The target is a UPF0033 domain-containing protein, possibly a single domain of it, with this sequence: MSKPLHADAEWDAGDLGCGELVLDLRKRLRAMPGGVLKVVARDIGASEDLPAWCRLTGNELLAHDPDTTSFWIRSRS

The starting nanobody (VHH), numbered sequentially along the chain, is: QVQLVESGGGLVQTGDSLRLSCAASGRTDSVHGMGWFRQAPGKERELVAAINVSLGMLYYADFAKGRFTISRDNAKNMLYLRMSSLKPEDTAVYYCAATTDETFSRSDSDYAYWGQGTQVTVSS

Every structure and verdict here comes from a computed prediction of the interface, and no affinity has been measured.

## Candidate 1: positions 57 and 105

The first candidate is M57->L/S105->A. In the binder's CDR2, M57 rests against the target's R28, M32 and L37, while S105 in CDR3 has no lasting contact with the target.

The calculation is indifferent to the pair, so the starting sequence remains the working design. L57 keeps R28 and touches W11 in place of M32 and L37, and A105 makes no steady contact. Leucine is nonpolar and close to methionine in size, so it probably trades one set of packing partners for a comparable one.

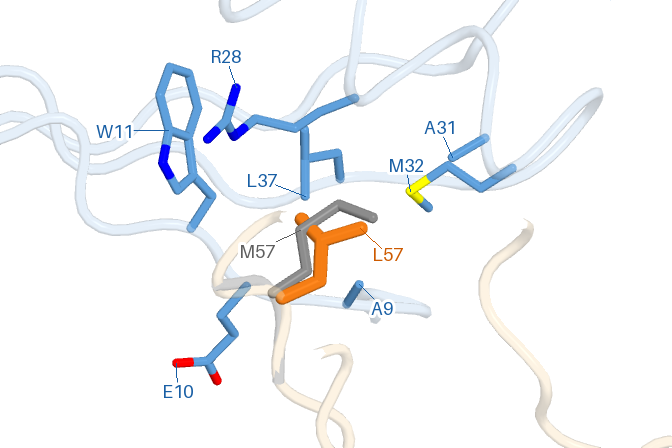
M57->L near the target's W11, R28, M32 and L37, with the old side chain in gray, the new one in orange and target residues in blue. Each close-up shows one of several predicted models, with close polar atoms joined by dashes; the text follows the consensus of the predictions, so the two can differ.

## Candidate 2: positions 58 and 104

Next comes L58->E/F104->Y. The backbone of the binder's L58, in CDR2, hydrogen bonds to that of E10 in a target strand. F104, in CDR3, lies against the target's A9 and forms a backbone-to-backbone hydrogen bond with A31.

This candidate is strongly disfavored by the calculation and is dropped. It has no reliably predicted binding mode from which to read contacts. A glutamate near E10 could be repelled, or the tyrosine hydroxyl could fit poorly beside the nonpolar A9, but the two effects cannot be separated.

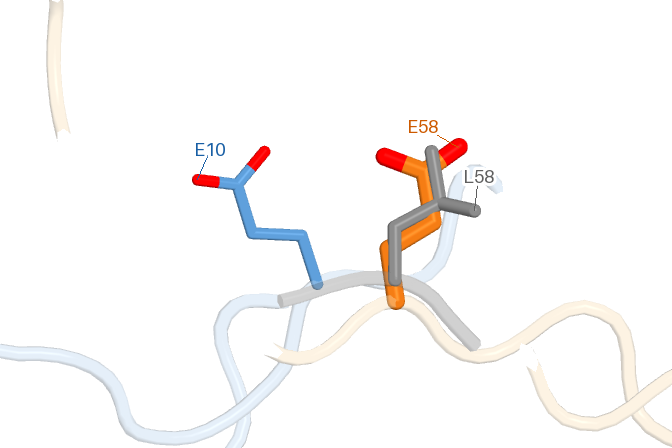
L58->E beside the target's E10.

## Candidate 3: position 106

R106->Y changes a CDR3 residue that concentrates on D8, in a target loop. The arginine packs against D8, hydrogen bonds to its backbone and forms a salt bridge with its side chain.

The calculation disfavors the replacement, and the working design keeps arginine. The variant's placement on the target is uncertain. Tyrosine has no positive charge to pair with an aspartate, so loss of the salt bridge is a likely cause.

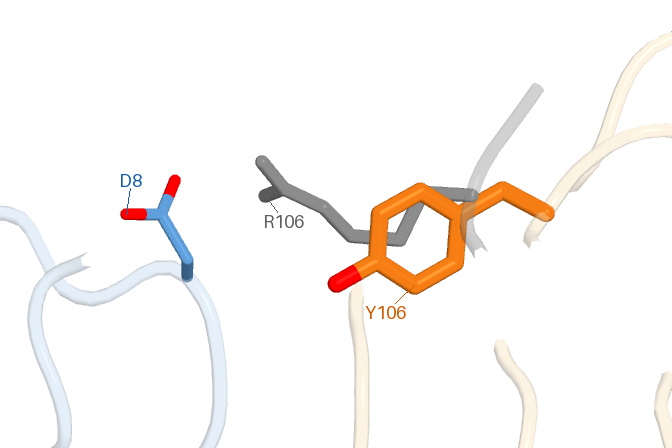
R106->Y beside the target's D8.

## Candidate 4: position 57

M57->L now appears alone, again replacing the methionine that touches the target's R28, M32 and L37.

The result is essentially a tie, and the working design is unchanged. L57 packs only against R28 in this model. Shedding the other contacts has no evident cost, which suggests that a list of neighbors is an incomplete guide to how well a side chain fits.

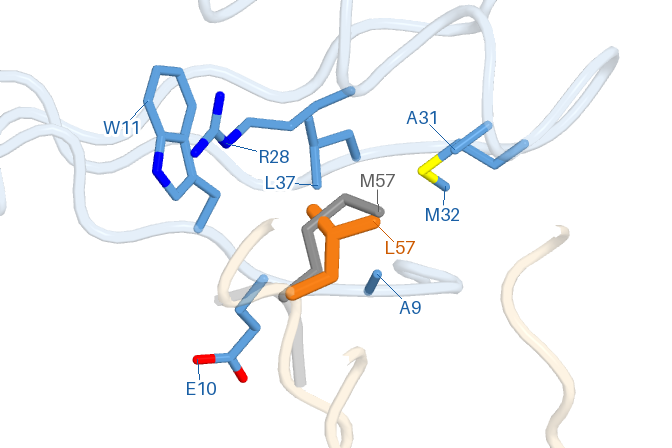
M57->L among target residues including R28, M32 and L37.

## Candidate 5: position 106

R106->K exchanges one basic residue for another at the site of the salt bridge and backbone hydrogen bond to the target's D8.

Neither residue is favored over the other by the calculation, so arginine stays. K106 only grazes D8 here. That lysine holds level where tyrosine falls behind suggests that positive charge near the aspartate is useful even without a close pairing.

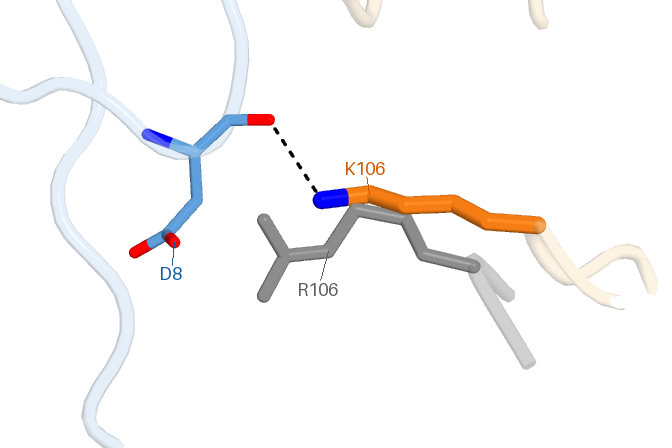
R106->K next to the target's D8.

## Candidate 6: positions 103 and 105

T103->K/S105->V alters the CDR3 residues on either side of F104. T103 only brushes the target's A31, and S105 has no stable partner on the target.

The pair is favored by the calculation, and both replacements enter the working design. K103 packs against A31 and hydrogen bonds to the backbone of the target's R30. V105 makes no steady contact, and the binder's M57 loses touch with L37.

R30 and A31 lie at the end of a helix, where free backbone carbonyls often welcome a positively charged donor. Lysine's reach could therefore explain the gain, although valine may also help by shaping the loop, and neither is tested alone.

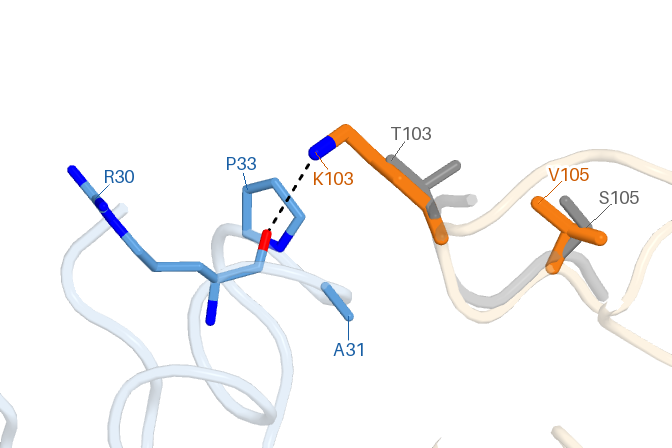
T103->K/S105->V with the target's R30, A31 and P33.

## Candidate 7: position 106

R106->K returns, now alongside K103 and V105. Arginine still packs on the target's D8 and holds it through a salt bridge and a hydrogen bond to the backbone.

This time the calculation favors lysine, which is carried forward. K106 reproduces all of arginine's interactions with D8, where in candidate 5 it hardly made contact. The altered neighbors may position the loop better for the shorter side chain, though the contacts do not show why it surpasses arginine. A replacement's value can depend on the sequence around it.

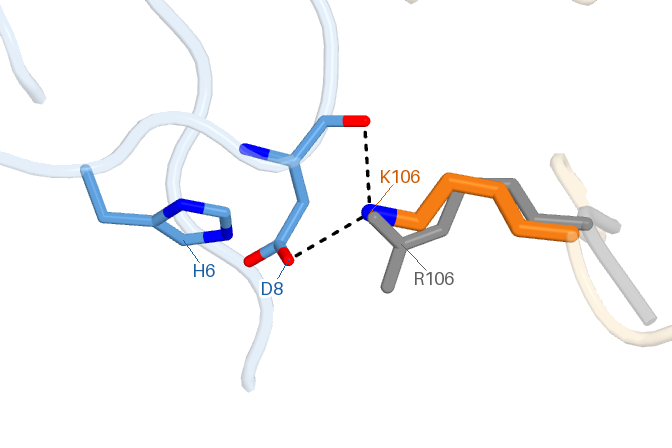
R106->K with the target's H6 and D8.

## Candidate 8: position 57

The replacement is M57->I. In the working design, this methionine lies against the target's A9, R28 and M32.

Isoleucine is heavily disfavored, and methionine is retained. I57 touches W11, R28 and L37, while the binder's K106 stops packing against D8. Isoleucine has the same atoms as leucine but branches at the beta carbon, next to the backbone. That bulk may shift CDR2 enough to disturb the fit elsewhere, so nonpolar character alone seems insufficient.

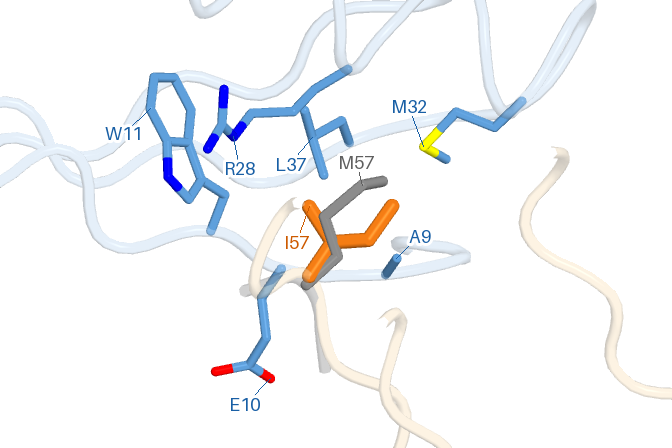
M57->I among target residues including A9, W11, R28, M32 and L37.

## Candidate 9: positions 57 and 110

M57->L/D110->E combines a change to the methionine touching the target's A9, R28 and M32 with a change to a CDR3 aspartate that has no persistent target contact.

The calculation favors the combination, which becomes the working design. L57 packs against W11 and R28, and E110 is no more engaged than the aspartate was. Leucine made no difference in the starting sequence, so either it suits the revised binder better or glutamate helps indirectly. The contacts do not decide between these readings.

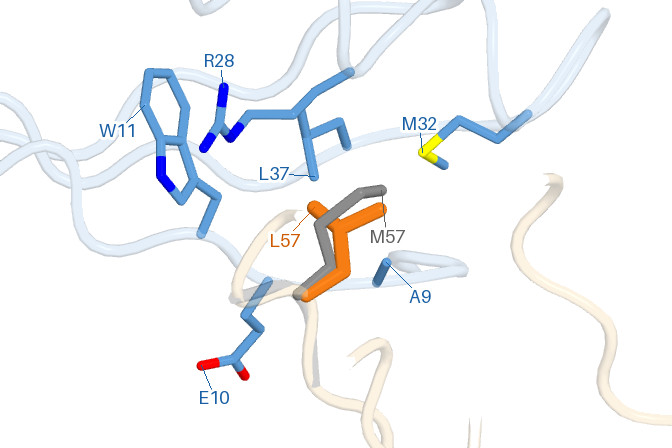
M57->L near the target's A9, W11, R28 and M32.

## Candidate 10: positions 56 and 104

In G56->M/F104->I, the CDR2 glycine makes only glancing contact with the target's E10 and W11. The phenylalanine supplies packing on A9 and a backbone hydrogen bond to A31.

These replacements are disfavored by a wide margin and discarded, and no dependable complex is predicted. Methionine may crowd the target strand or restrict a backbone shape that glycine allows. Isoleucine, for its part, lacks the broad, flat ring that lies against A9. Either change could be responsible.

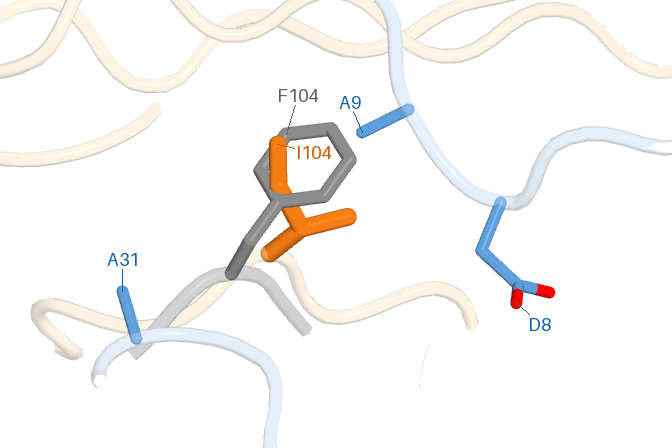
F104->I with the target's D8, A9 and A31.

## Candidate 11: positions 57 and 103

L57->I/K103->L touches both loops. L57 rests on the target's W11 and R28, while K103 packs against A31 and hydrogen bonds to the R30 backbone.

The calculation strongly disfavors this candidate, leaving the working design as it is. The model cannot place the binder with confidence. Isoleucine at 57 was already costly in candidate 8 and might account for the whole decline. Leucine at 103 also has no side-chain hydrogen bond donor, but its separate cost is unknown.

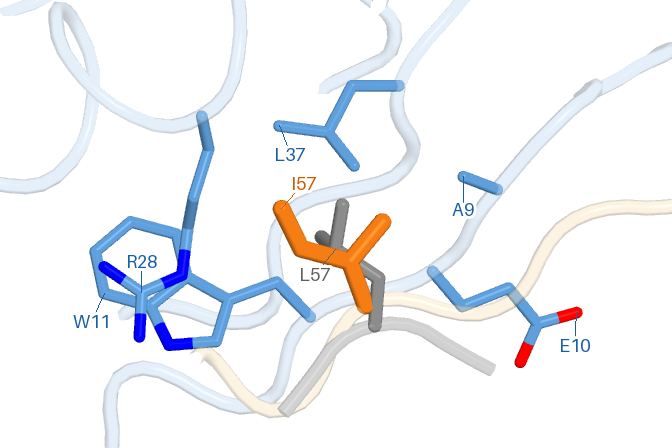
L57->I with the target's A9, E10, W11, R28 and L37.

## Candidate 12: position 52

N52->H changes a CDR2 residue that has no regular contact with the target.

Histidine is favored by the calculation and joins the working design. H52 has no steady contact either, but nearby residues adjust: the binder's L57 gains the target's L37 and gives up W11, and the binder's L55 no longer packs on K27. The effect is presumably indirect, perhaps a small change in how CDR2 sits against the target.

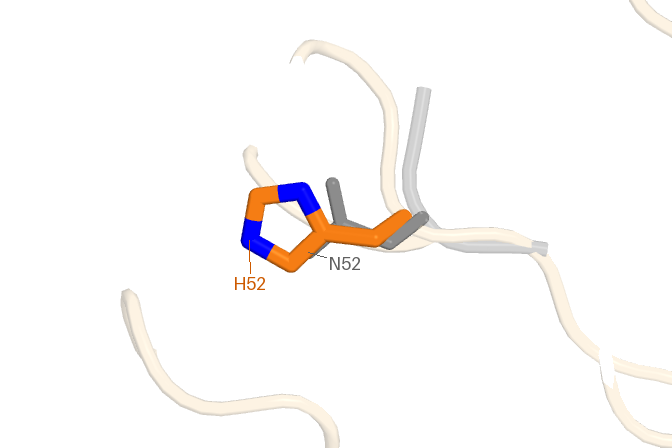
N52->H, with no target residue close enough to be drawn.

## Candidate 13: positions 56 and 103

The next pair is G56->P/K103->Y. G56 lightly touches the target's E10 and W11. K103 now lies along both A31 and P33 and keeps its hydrogen bond to the R30 backbone.

The pair is sharply disfavored, and neither replacement is kept. With no trustworthy binding geometry, the explanation rests on chemistry. Proline restricts the backbone where glycine leaves it free, and tyrosine puts a rigid, neutral ring in place of a flexible, charged chain. Their contributions cannot be told apart.

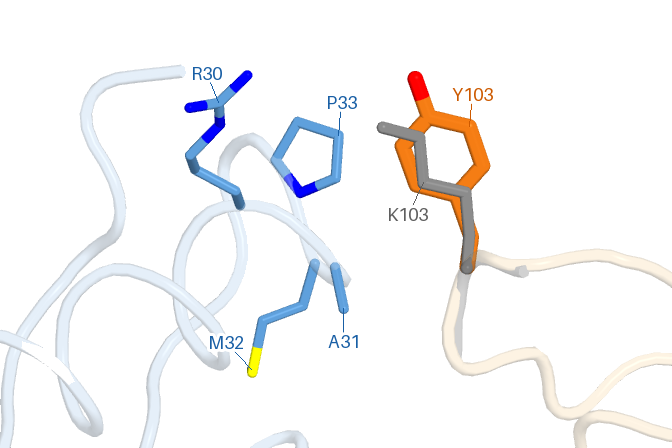
K103->Y, with the variant laid onto the earlier design's pose, beside the target's R30, A31, M32 and P33.

## Candidate 14: position 59

Y59->F removes the hydroxyl from a CDR2 residue that packs against the target's D8.

The calculation shows no clear preference, so tyrosine remains. F59 packs against D8 as well. The ring appears to provide this contact, with little contribution from the hydroxyl.

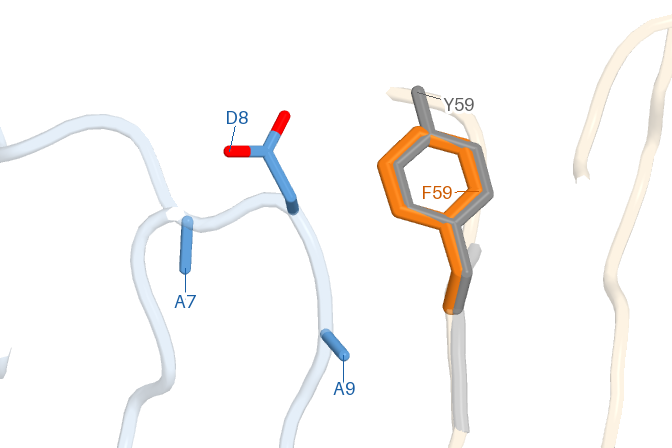
Y59->F beside the target's A7, D8 and A9.

## Candidate 15: position 57

L57->D puts a negative charge where leucine packs against the target's A9, R28 and L37.

Aspartate is greatly disfavored by the calculation, and leucine stays. D57 packs against R28 and forms a salt bridge with it, and the binder's K106 regains packing on D8, but the contacts from position 57 to A9 and L37 disappear. The likely problem is the cost of stripping water from a carboxylate in a largely nonpolar patch. A new salt bridge need not repay that cost or the lost packing.

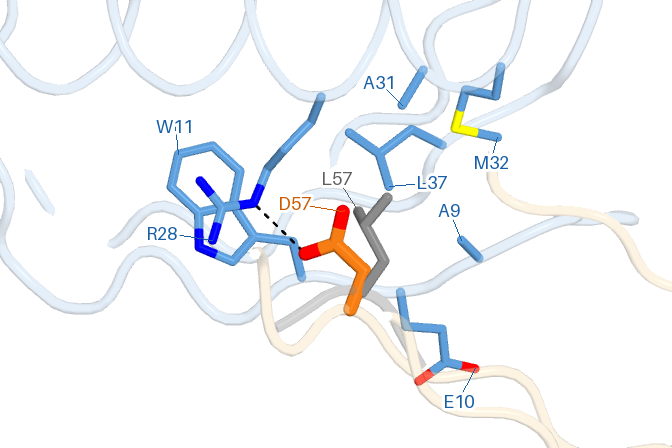
L57->D among target residues including A9, R28 and L37.

## Candidate 16: positions 58 and 104

L58->Y/F104->Y places tyrosine at two sites with backbone hydrogen bonds to the target, from L58 to E10 and from F104 to A31. F104 also packs on A9.

The calculation strongly disfavors the pair, which is set aside without a well-defined predicted complex. Candidate 2 shares Y104 and fares similarly, casting suspicion on the added hydroxyl. Both candidates also lose L58, however, so the cause remains open.

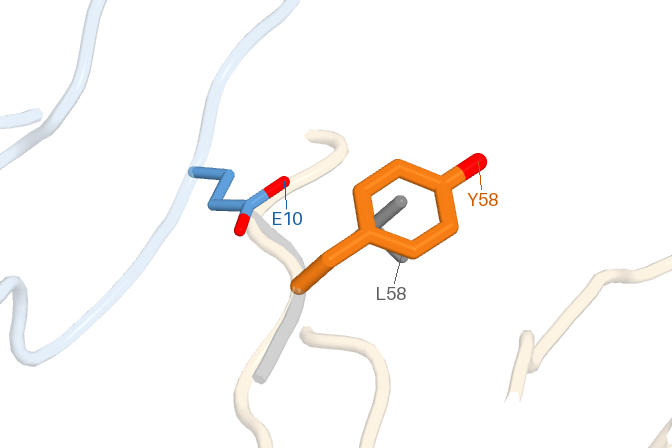
L58->Y beside the target's E10.

## Candidate 17: position 57

L57->F introduces an aromatic ring in place of the leucine that meets the target's A9, R28 and L37.

Phenylalanine is disfavored by a large margin and is not adopted. F57 keeps leucine's partners and adds A31 and M32, but the binder's Y59 loses its packing against D8. The ring may be too large, wedging the surfaces apart nearby. More contacts at one position need not improve the whole interface.

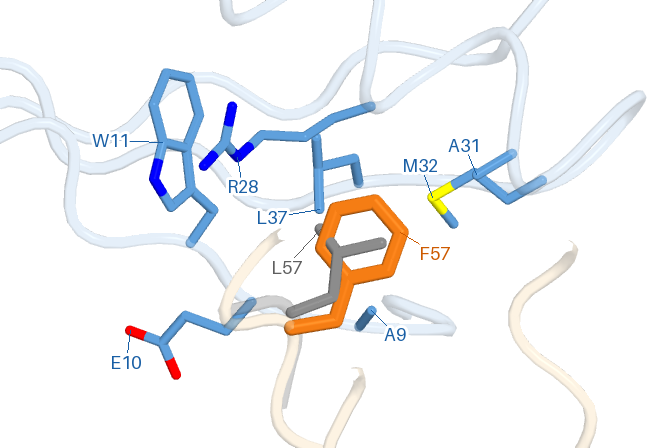
L57->F among target residues including A9, R28, A31, M32 and L37.

## The resulting design

The best design overall is candidate 12, which carries N52->H/M57->L/T103->K/S105->V/R106->K/D110->E. The calculation favors it greatly over the starting nanobody and predicts its interface with confidence.

Its sequence is: QVQLVESGGGLVQTGDSLRLSCAASGRTDSVHGMGWFRQAPGKERELVAAIHVSLGLLYYADFAKGRFTISRDNAKNMLYLRMSSLKPEDTAVYYCAATTDEKFVKSDSEYAYWGQGTQVTVSS

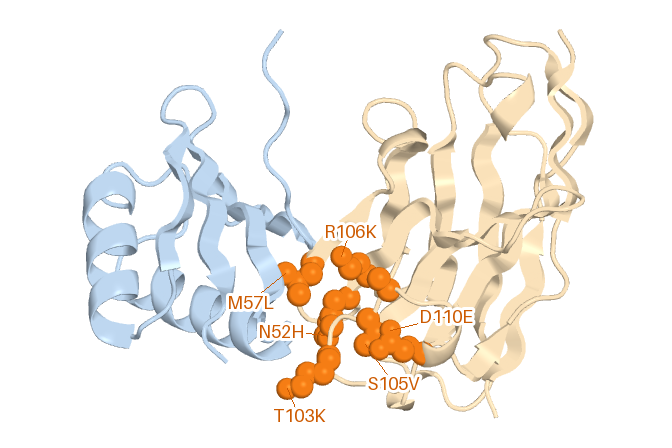
The whole final complex, with the target in pale blue, the binder in pale orange and the side chains that differ from the start as orange spheres.

## What this target wants from a binder

The predictions favor a binder that meets both the target's D8 to E10 segment and the helix bearing R28 to A31. In CDR2, L55 packs on R28 and makes a backbone hydrogen bond to it, L58 pairs its backbone with E10, and an aromatic ring at 59, tyrosine or phenylalanine, rests on D8. Position 57, facing A9, R28 and L37, is best filled by a medium-sized nonpolar side chain without a beta branch, such as leucine or methionine. Isoleucine, aspartate and phenylalanine are the residues to avoid there.

In CDR3, the predictions favor a positive charge at 106 to pair with D8, with lysine preferred once K103 and V105 are present, and they disfavor tyrosine. Position 103 appears to suit a long hydrogen bond donor such as lysine, which reaches the R30 backbone and packs on A31 and P33. F104 connects the two target segments through A9 and A31.

Keeping G56, L58, K103 and F104 is the cautious choice, since every candidate that replaces one is strongly disfavored, though always with a second replacement present. Away from direct contact, the predictions favor H52 on its own evidence, and V105 and E110 only as members of favored pairs.